Side-chain changes in an antibody Fv against a peptidase A2 domain

The target was a peptidase A2 domain-containing protein from the PVC group: MALIYHYKILPGKKGSKVKTPSIPVCFKGNSNLKMDVIALVDSGADCSVIPKGLAEVLNLDLTGPKQDSFGFGGKIECIESDVSITLRQNHEEHEFKIPILVSSDDSCPIILGRNKFFSKFKITFDGKHEKLILKKHTV

The starting binder was an antibody Fv: VH: QVQLQQSGGGLVQPGGSMKIFCAASGFTSKPRKMDWVRQSPEKGLEWVAEIQLGFKGSETYYAESVKGRFTITRDDSKSRMSLQMNSLRAEDTGIYYCSGYYGNLFYWGQGTTVTVSS VL: DIQLTQTPLSLPVSLGDQASISCRSSQSLLDSSGNTELHWYLQKPGQSPKLLIYKVSNRASGVPDRFSGSGSGTDFTLKISSVEAEDLGVYFCSQTDGFPTFGGGTKLEIK

Backbone model:
């Protein structure tokens, strides 16, 4: 019933290394194209974000509306799209579609934001034990 | 005009090895993935192996019946995919097709026959 | 693995007849993005399979409009409105929502 992840050390901005609430996620594109990646679970992000290179190898739809996102390096062009993701641990597997922003900055982190992701789980950030607990809501 | 051209194949004894090839021409981009599919009277069309272009490399996948015996590789600089088949068995006999995923469509090679017989 | 079951296995017809071929999937082929990766192929003797219909209902380039595909979820149908001699051969459904799998084939032949 619950997915439990310990925080992972990831390269941060400009090469910093930080323990983060990051989880393994399988992104699934067209015709069973898939990539296993480490994504940051970020309650501060409204929408999930992936780099354009990942979207291209998954052959995702890149014809959606364009918008600008503002990061520390200035304006970054993004494209609205969606993707199927799978979270699996031991005997549990959850697959569902989320909206994403596809960033033209291929160095951007892979981020799972609030939109259509946080509503799927009761999410507990346990800072003392440096772990993230995802418990699926009973519909 | 786009084409997948296959080569290799032929007769091999049980326990033997063989390598078959698939060369692409006329495509303007790399395939997102390429597959081997074989056809036999007993099993019809049966997926064998897949190699997917990954974000930082390639990912390979195998049918359980061939895992550990077959190795799929791709060389994008030559627009070519190959299948190394080791420890061949009579049930590996069939027509082997390559398939490539380009521009949201699957393209197929002409097929090459692999016969595993004493 | 996703199993595809085709019916009938053999379909004898007269030229000009309508033909209908069914493909049933062991699980829904509606992916979480709303796409369905169900395709139809025709294989003539001595040839590789050739794409007729992709993603349920889209005709491949050069395929006559007498071919149509329909269906959703687990049940899919290929229809030929008026069979011509060039349509004879073996028809396969295939899915790429998972690793590729194929139906057992339907032989369209003159009775």

Binder residues carry H: (heavy chain) or L: (light chain), and target residues have no prefix. Numbering is sequential along each chain. All structures and outcomes were computed, and none was confirmed by experiment.

The site centred on the target's N30–M35 loop and strand. H:K33, H:Y101, L:E37 and L:T96 surrounded S31, while H:Q52 lay against L33 and K34. The heavy chain also covered the G53–V57 helix and nearby N59, and the light chain reached the strands bearing S84 and F96. The starting Fv was the first lead, and each design was made from the current lead.

1. The predicted binding call for L:T96V was a loss. In CDR-L3, the threonine had rested against S31 and hydrogen-bonded to N32, backbone to backbone. Valine has nearly the same shape but no hydroxyl, and the variant could not be placed reliably, suggesting that polarity mattered here.

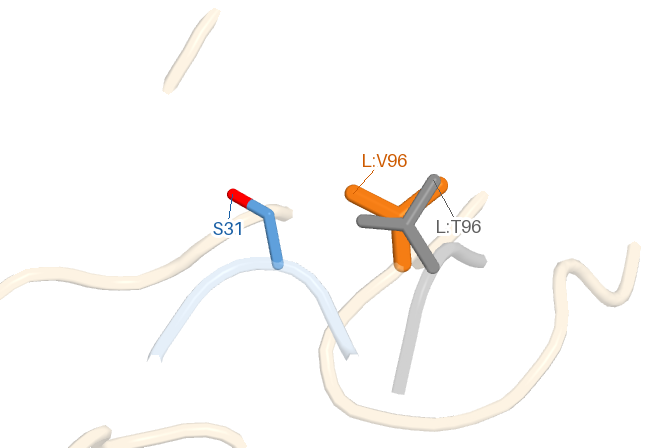
L:T96V beside S31, with the old side chain gray, the new one orange and the target blue. In every panel, a dashed line is a polar contact in that particular model; the text counts only contacts that most of the models share.

2. With H:L53T + H:G54P in place, modelled binding was weaker than for the current lead. Both original CDR-H2 residues had grazed V57, and the glycine also M35. No dependable complex emerged. Proline may have restricted the loop's backbone, though the two changes were not separated.

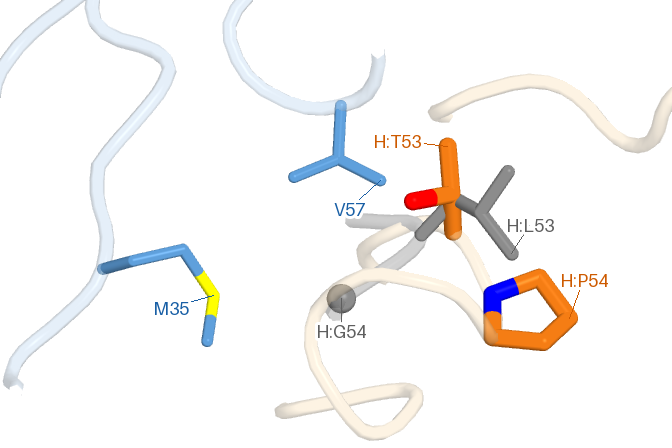
H:L53T + H:G54P near M35 and V57, overlaid on the earlier pose.

3. For H:G54L, predicted binding deteriorated relative to the current lead. A branched side chain replaced the glycine's light touch on M35 and V57, and the binding geometry became uncertain. As with proline, the loop may have missed glycine's small size or flexibility.

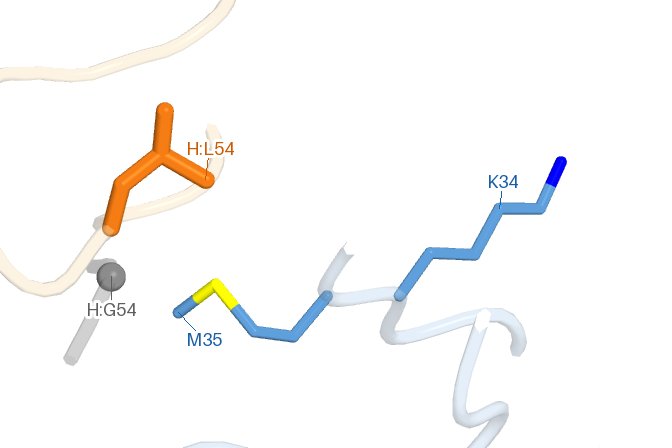
H:G54L beside K34 and M35.

4. L:S33N + L:E37D produced looser computed binding than the current lead. In CDR-L1, the serine had hydrogen-bonded to S84 and the glutamate to S31. Lengthening one side chain and shortening the other could have misaligned these bonds, but no trustworthy structure was available to show it.

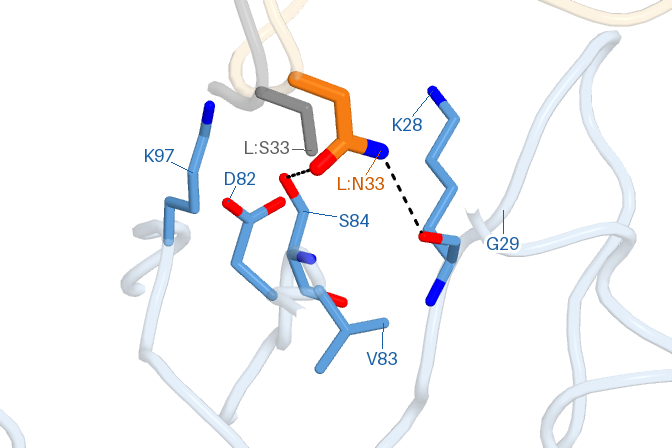
L:S33N near K28, S84 and K97.

5. Once L:D97E + L:G98F was made, the predicted interaction stayed about as in the current lead. L:E97 kept the backbone hydrogen bond to K28 and added a salt bridge, while L:F98, like the glycine, only brushed N32. H:K33 gained a bond to S31, but H:Y61, H:N104 and H:F106 lost contacts, perhaps cancelling the benefit. Neither change was kept.

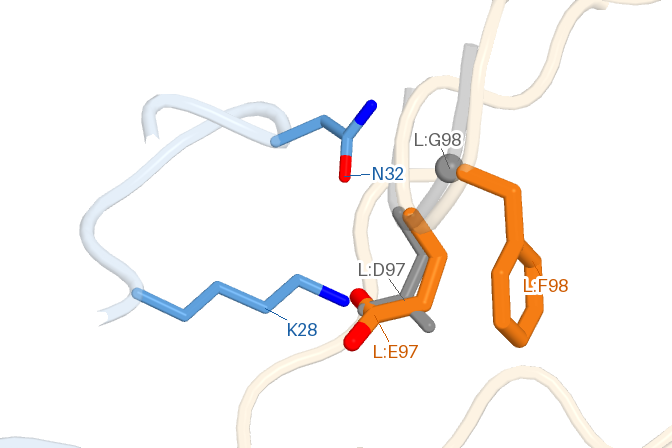
L:D97E + L:G98F beside K28 and N32.

6. The computed call for H:K33G + L:T96L was a loss of binding. The lysine had bonded to the S31 backbone and lain against S31 and L33, and the threonine had also met S31. The variant found no convincing placement. Either removing the lysine side chain or adding nonpolar bulk could have disturbed this polar cluster.

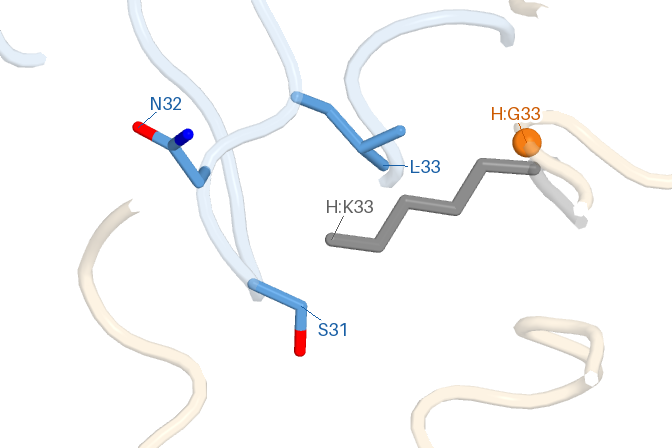
H:K33G near S31, N32 and L33, overlaid on the earlier pose.

7. With H:Q52M + L:E37K in place, binding was predicted to be weaker than for the current lead. Methionine cannot reproduce an amide's hydrogen bond to the K34 backbone, and lysine reversed the charge of a group that had bonded to S31. Either might explain why the complex was poorly defined.

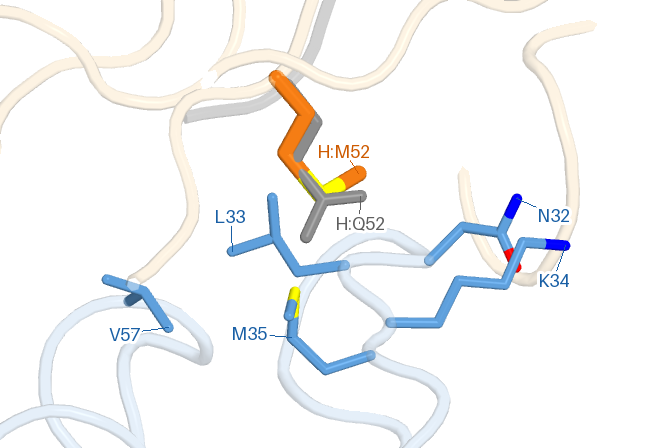
H:Q52M near L33, K34 and M35, overlaid on the earlier pose.

8. For H:L53N + L:F99L, predicted binding improved on the current lead. H:N53 still only grazed V57, and L:L99 kept a faint contact with N32 while leaving K34. Elsewhere, H:R32 gained packing on E56, H:Y101 packing on N59, and H:K33 a bond to S31. H:Y61 and H:F106 lost their packing, and L:E37 its bond to the S31 side chain. The benefit may have been indirect, since the changed residues' own contacts did not explain it. Both changes were carried forward.

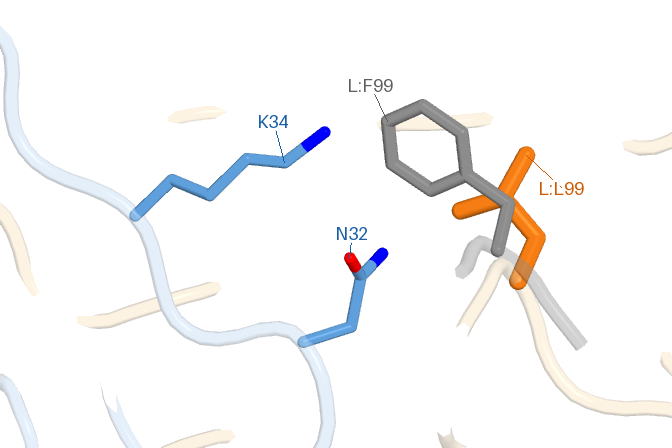
L:F99L beside N32 and K34.

9. H:F55K + H:G103R produced far looser modelled binding than the current lead. The phenylalanine had lain on hydrophobic M35 and L54, and the CDR-H3 glycine had skimmed N59. No reliable arrangement remained, plausibly because a charge met a nonpolar patch, or because arginine lacked room.

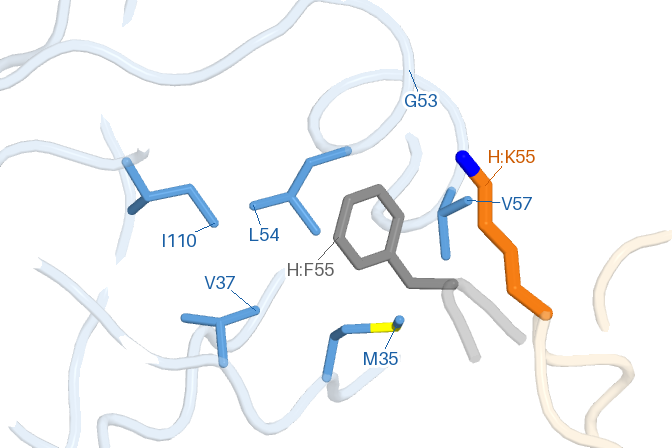
H:F55K near M35, G53, L54 and V57.

10. Once H:K56L + H:N104S was made, the predicted interaction was severely undermined. The lysine had scarcely reached M35, whereas the asparagine had hydrogen-bonded to N59. Serine may have been too short for that bond, but with the complex unresolved, neither change could be singled out.

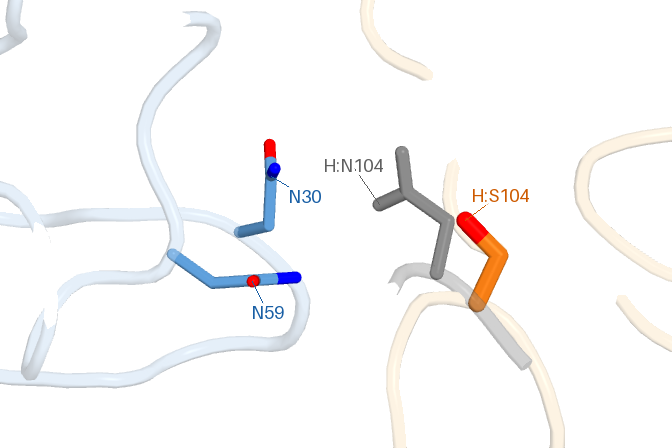
H:N104S beside N30 and N59.

11. The predicted binding call for H:Y101G + L:N35Q was a large loss. The tyrosine had spanned S31, L33 and N59 and hydrogen-bonded to N59, while L:N35 had only brushed N30. The variant had no credible placement. Removal of the ring seemed the likelier cause, although it was not tested alone.

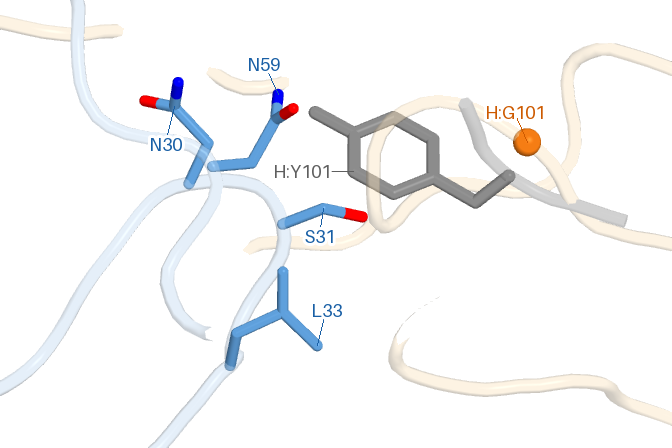
H:Y101G near S31, L33 and N59, overlaid on the earlier pose.

12. With H:F55Y + L:E37D in place, computed binding was weaker than for the current lead. The tyrosine kept M35 and L54 and also covered P51 and G53, and the aspartate retained the glutamate's contacts with S31. These local contacts did not account for the decline, but farther away H:R32 lost its packing on E56 and H:N104 its bond to N59.

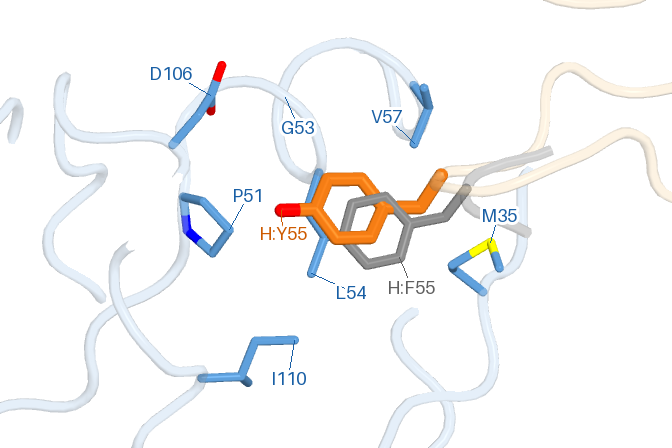
H:F55Y near M35, P51, G53 and L54.

13. For H:K33W + L:S32F, predicted binding deteriorated sharply from the current lead. The lysine had hydrogen-bonded to S31, and the serine to S84 and E95. Large aromatic rings may have broken these bonds or crowded the surface; the model offered no secure geometry.

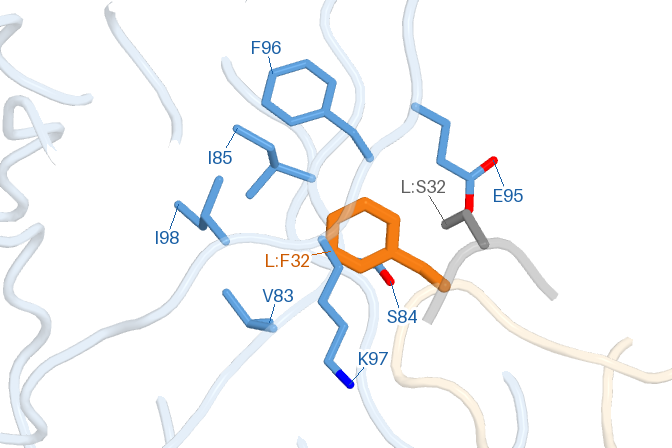
L:S32F near S84, E95 and F96, overlaid on the earlier pose.

14. H:K56N + L:T96L produced much looser predicted binding than the current lead. H:K56 had been marginal at M35, whereas L:T96 had both packed against and hydrogen-bonded to S31. The new contacts could not be established. Loss of the hydroxyl would fit every L:T96 replacement, yet both designs that replaced H:K56 also fell steeply.

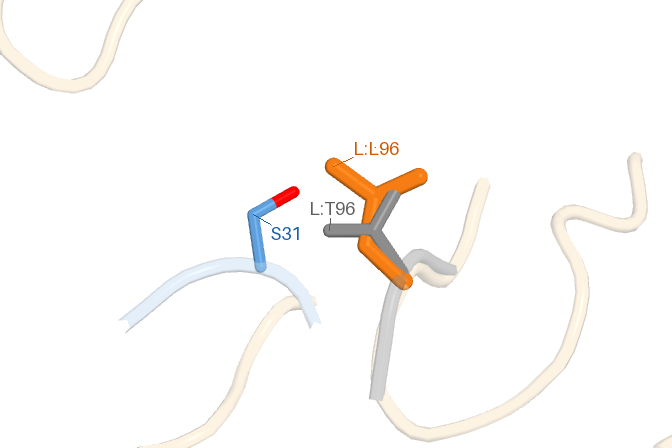
L:T96L beside S31, overlaid on the earlier pose.

15. Once H:R32Q was made, the modelled interaction was strengthened. This CDR-H1 glutamine preserved the arginine's packing on L33 and N59 and its bond to the E56 backbone. It gave up packing on E56 and added a hydrogen bond to N59, suggesting that a shorter, neutral amide suited the end of the helix. The change joined the current lead.

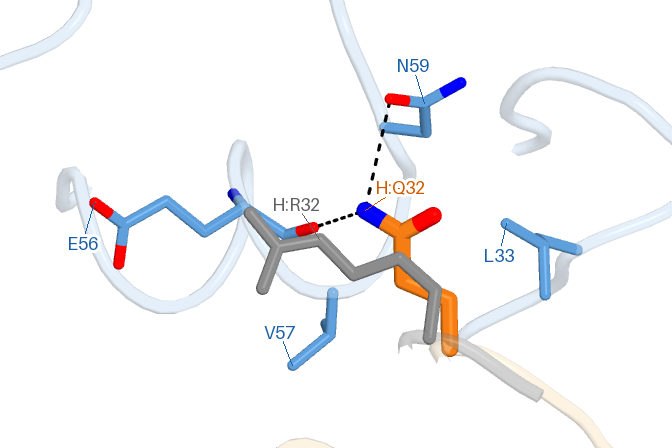
H:R32Q near L33, E56, V57 and N59.

16. The computed binding call for L:E37D alone was a loss. Aspartate held the bond to the S31 backbone but no longer packed against that residue. Every design containing it had declined, so glutamate's extra reach probably helped, even though the packing had survived in design 12.

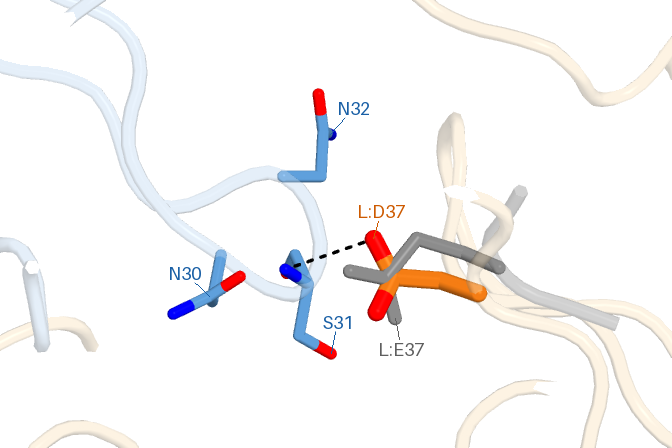
L:E37D beside N30, S31 and N32.

17. With H:F55Y + L:S32V in place, predicted binding was stronger than for the current lead. The tyrosine retained the ring's contacts with M35, P51, G53 and L54 and added a hydrogen bond to the D106 backbone. Valine exchanged the serine's bonds to S84 and E95 for packing that extended from E95 to F96, and neighbouring L:S33 lost its bonds to S84 and K97. The new bond, the wider nonpolar contact or both may have outweighed those losses. Both changes were kept.

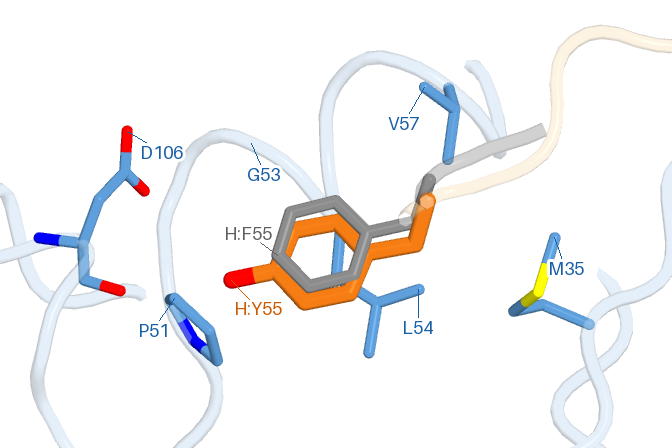
H:F55Y near M35, P51, L54 and D106.

Design 17 was the best overall, carrying H:R32Q + H:L53N + H:F55Y + L:S32V + L:F99L. Its predicted binding was far better than that of the starting Fv, and its interface was modelled with moderate confidence.

Its sequence was: VH: QVQLQQSGGGLVQPGGSMKIFCAASGFTSKPQKMDWVRQSPEKGLEWVAEIQNGYKGSETYYAESVKGRFTITRDDSKSRMSLQMNSLRAEDTGIYYCSGYYGNLFYWGQGTTVTVSS VL: DIQLTQTPLSLPVSLGDQASISCRSSQSLLDVSGNTELHWYLQKPGQSPKLLIYKVSNRASGVPDRFSGSGSGTDFTLKISSVEAEDLGVYFCSQTDGLPTFGGGTKLEIK

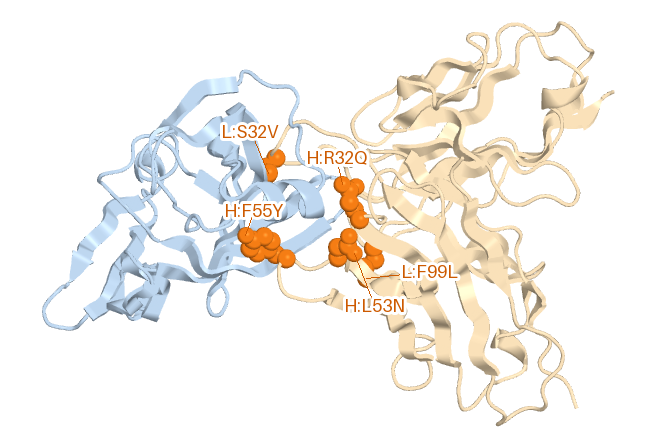
The final complex, with the target pale blue, the binder pale orange and the changed side chains as orange spheres.

The predictions favored a polar enclosure around the target's S31: lysine at H:33, the full length of glutamate at L:37, and threonine's hydroxyl at L:96. Beside it, the best design kept aromatic H:Y101 across S31, L33 and N59, with amides at H:Q52 for the N32 and K34 backbone and at H:Q32 and H:N104 near N59. The patch around M35 and L54 appeared to prefer an aromatic ring at H:55, and tyrosine there was favored together with a compact valine at L:32 against E95 and F96. H:N53 and L:L99 were likewise supported only as a pair.

The predictions argued against shortening L:E37, making L:T96 nonpolar or replacing H:G54. On the less direct evidence of paired changes, they also disfavored a positive charge at H:55 and the loss of H:K33, H:K56 or H:Y101. Added contacts were not sufficient in themselves, since the design that gained a salt bridge to K28 was predicted to bind no better.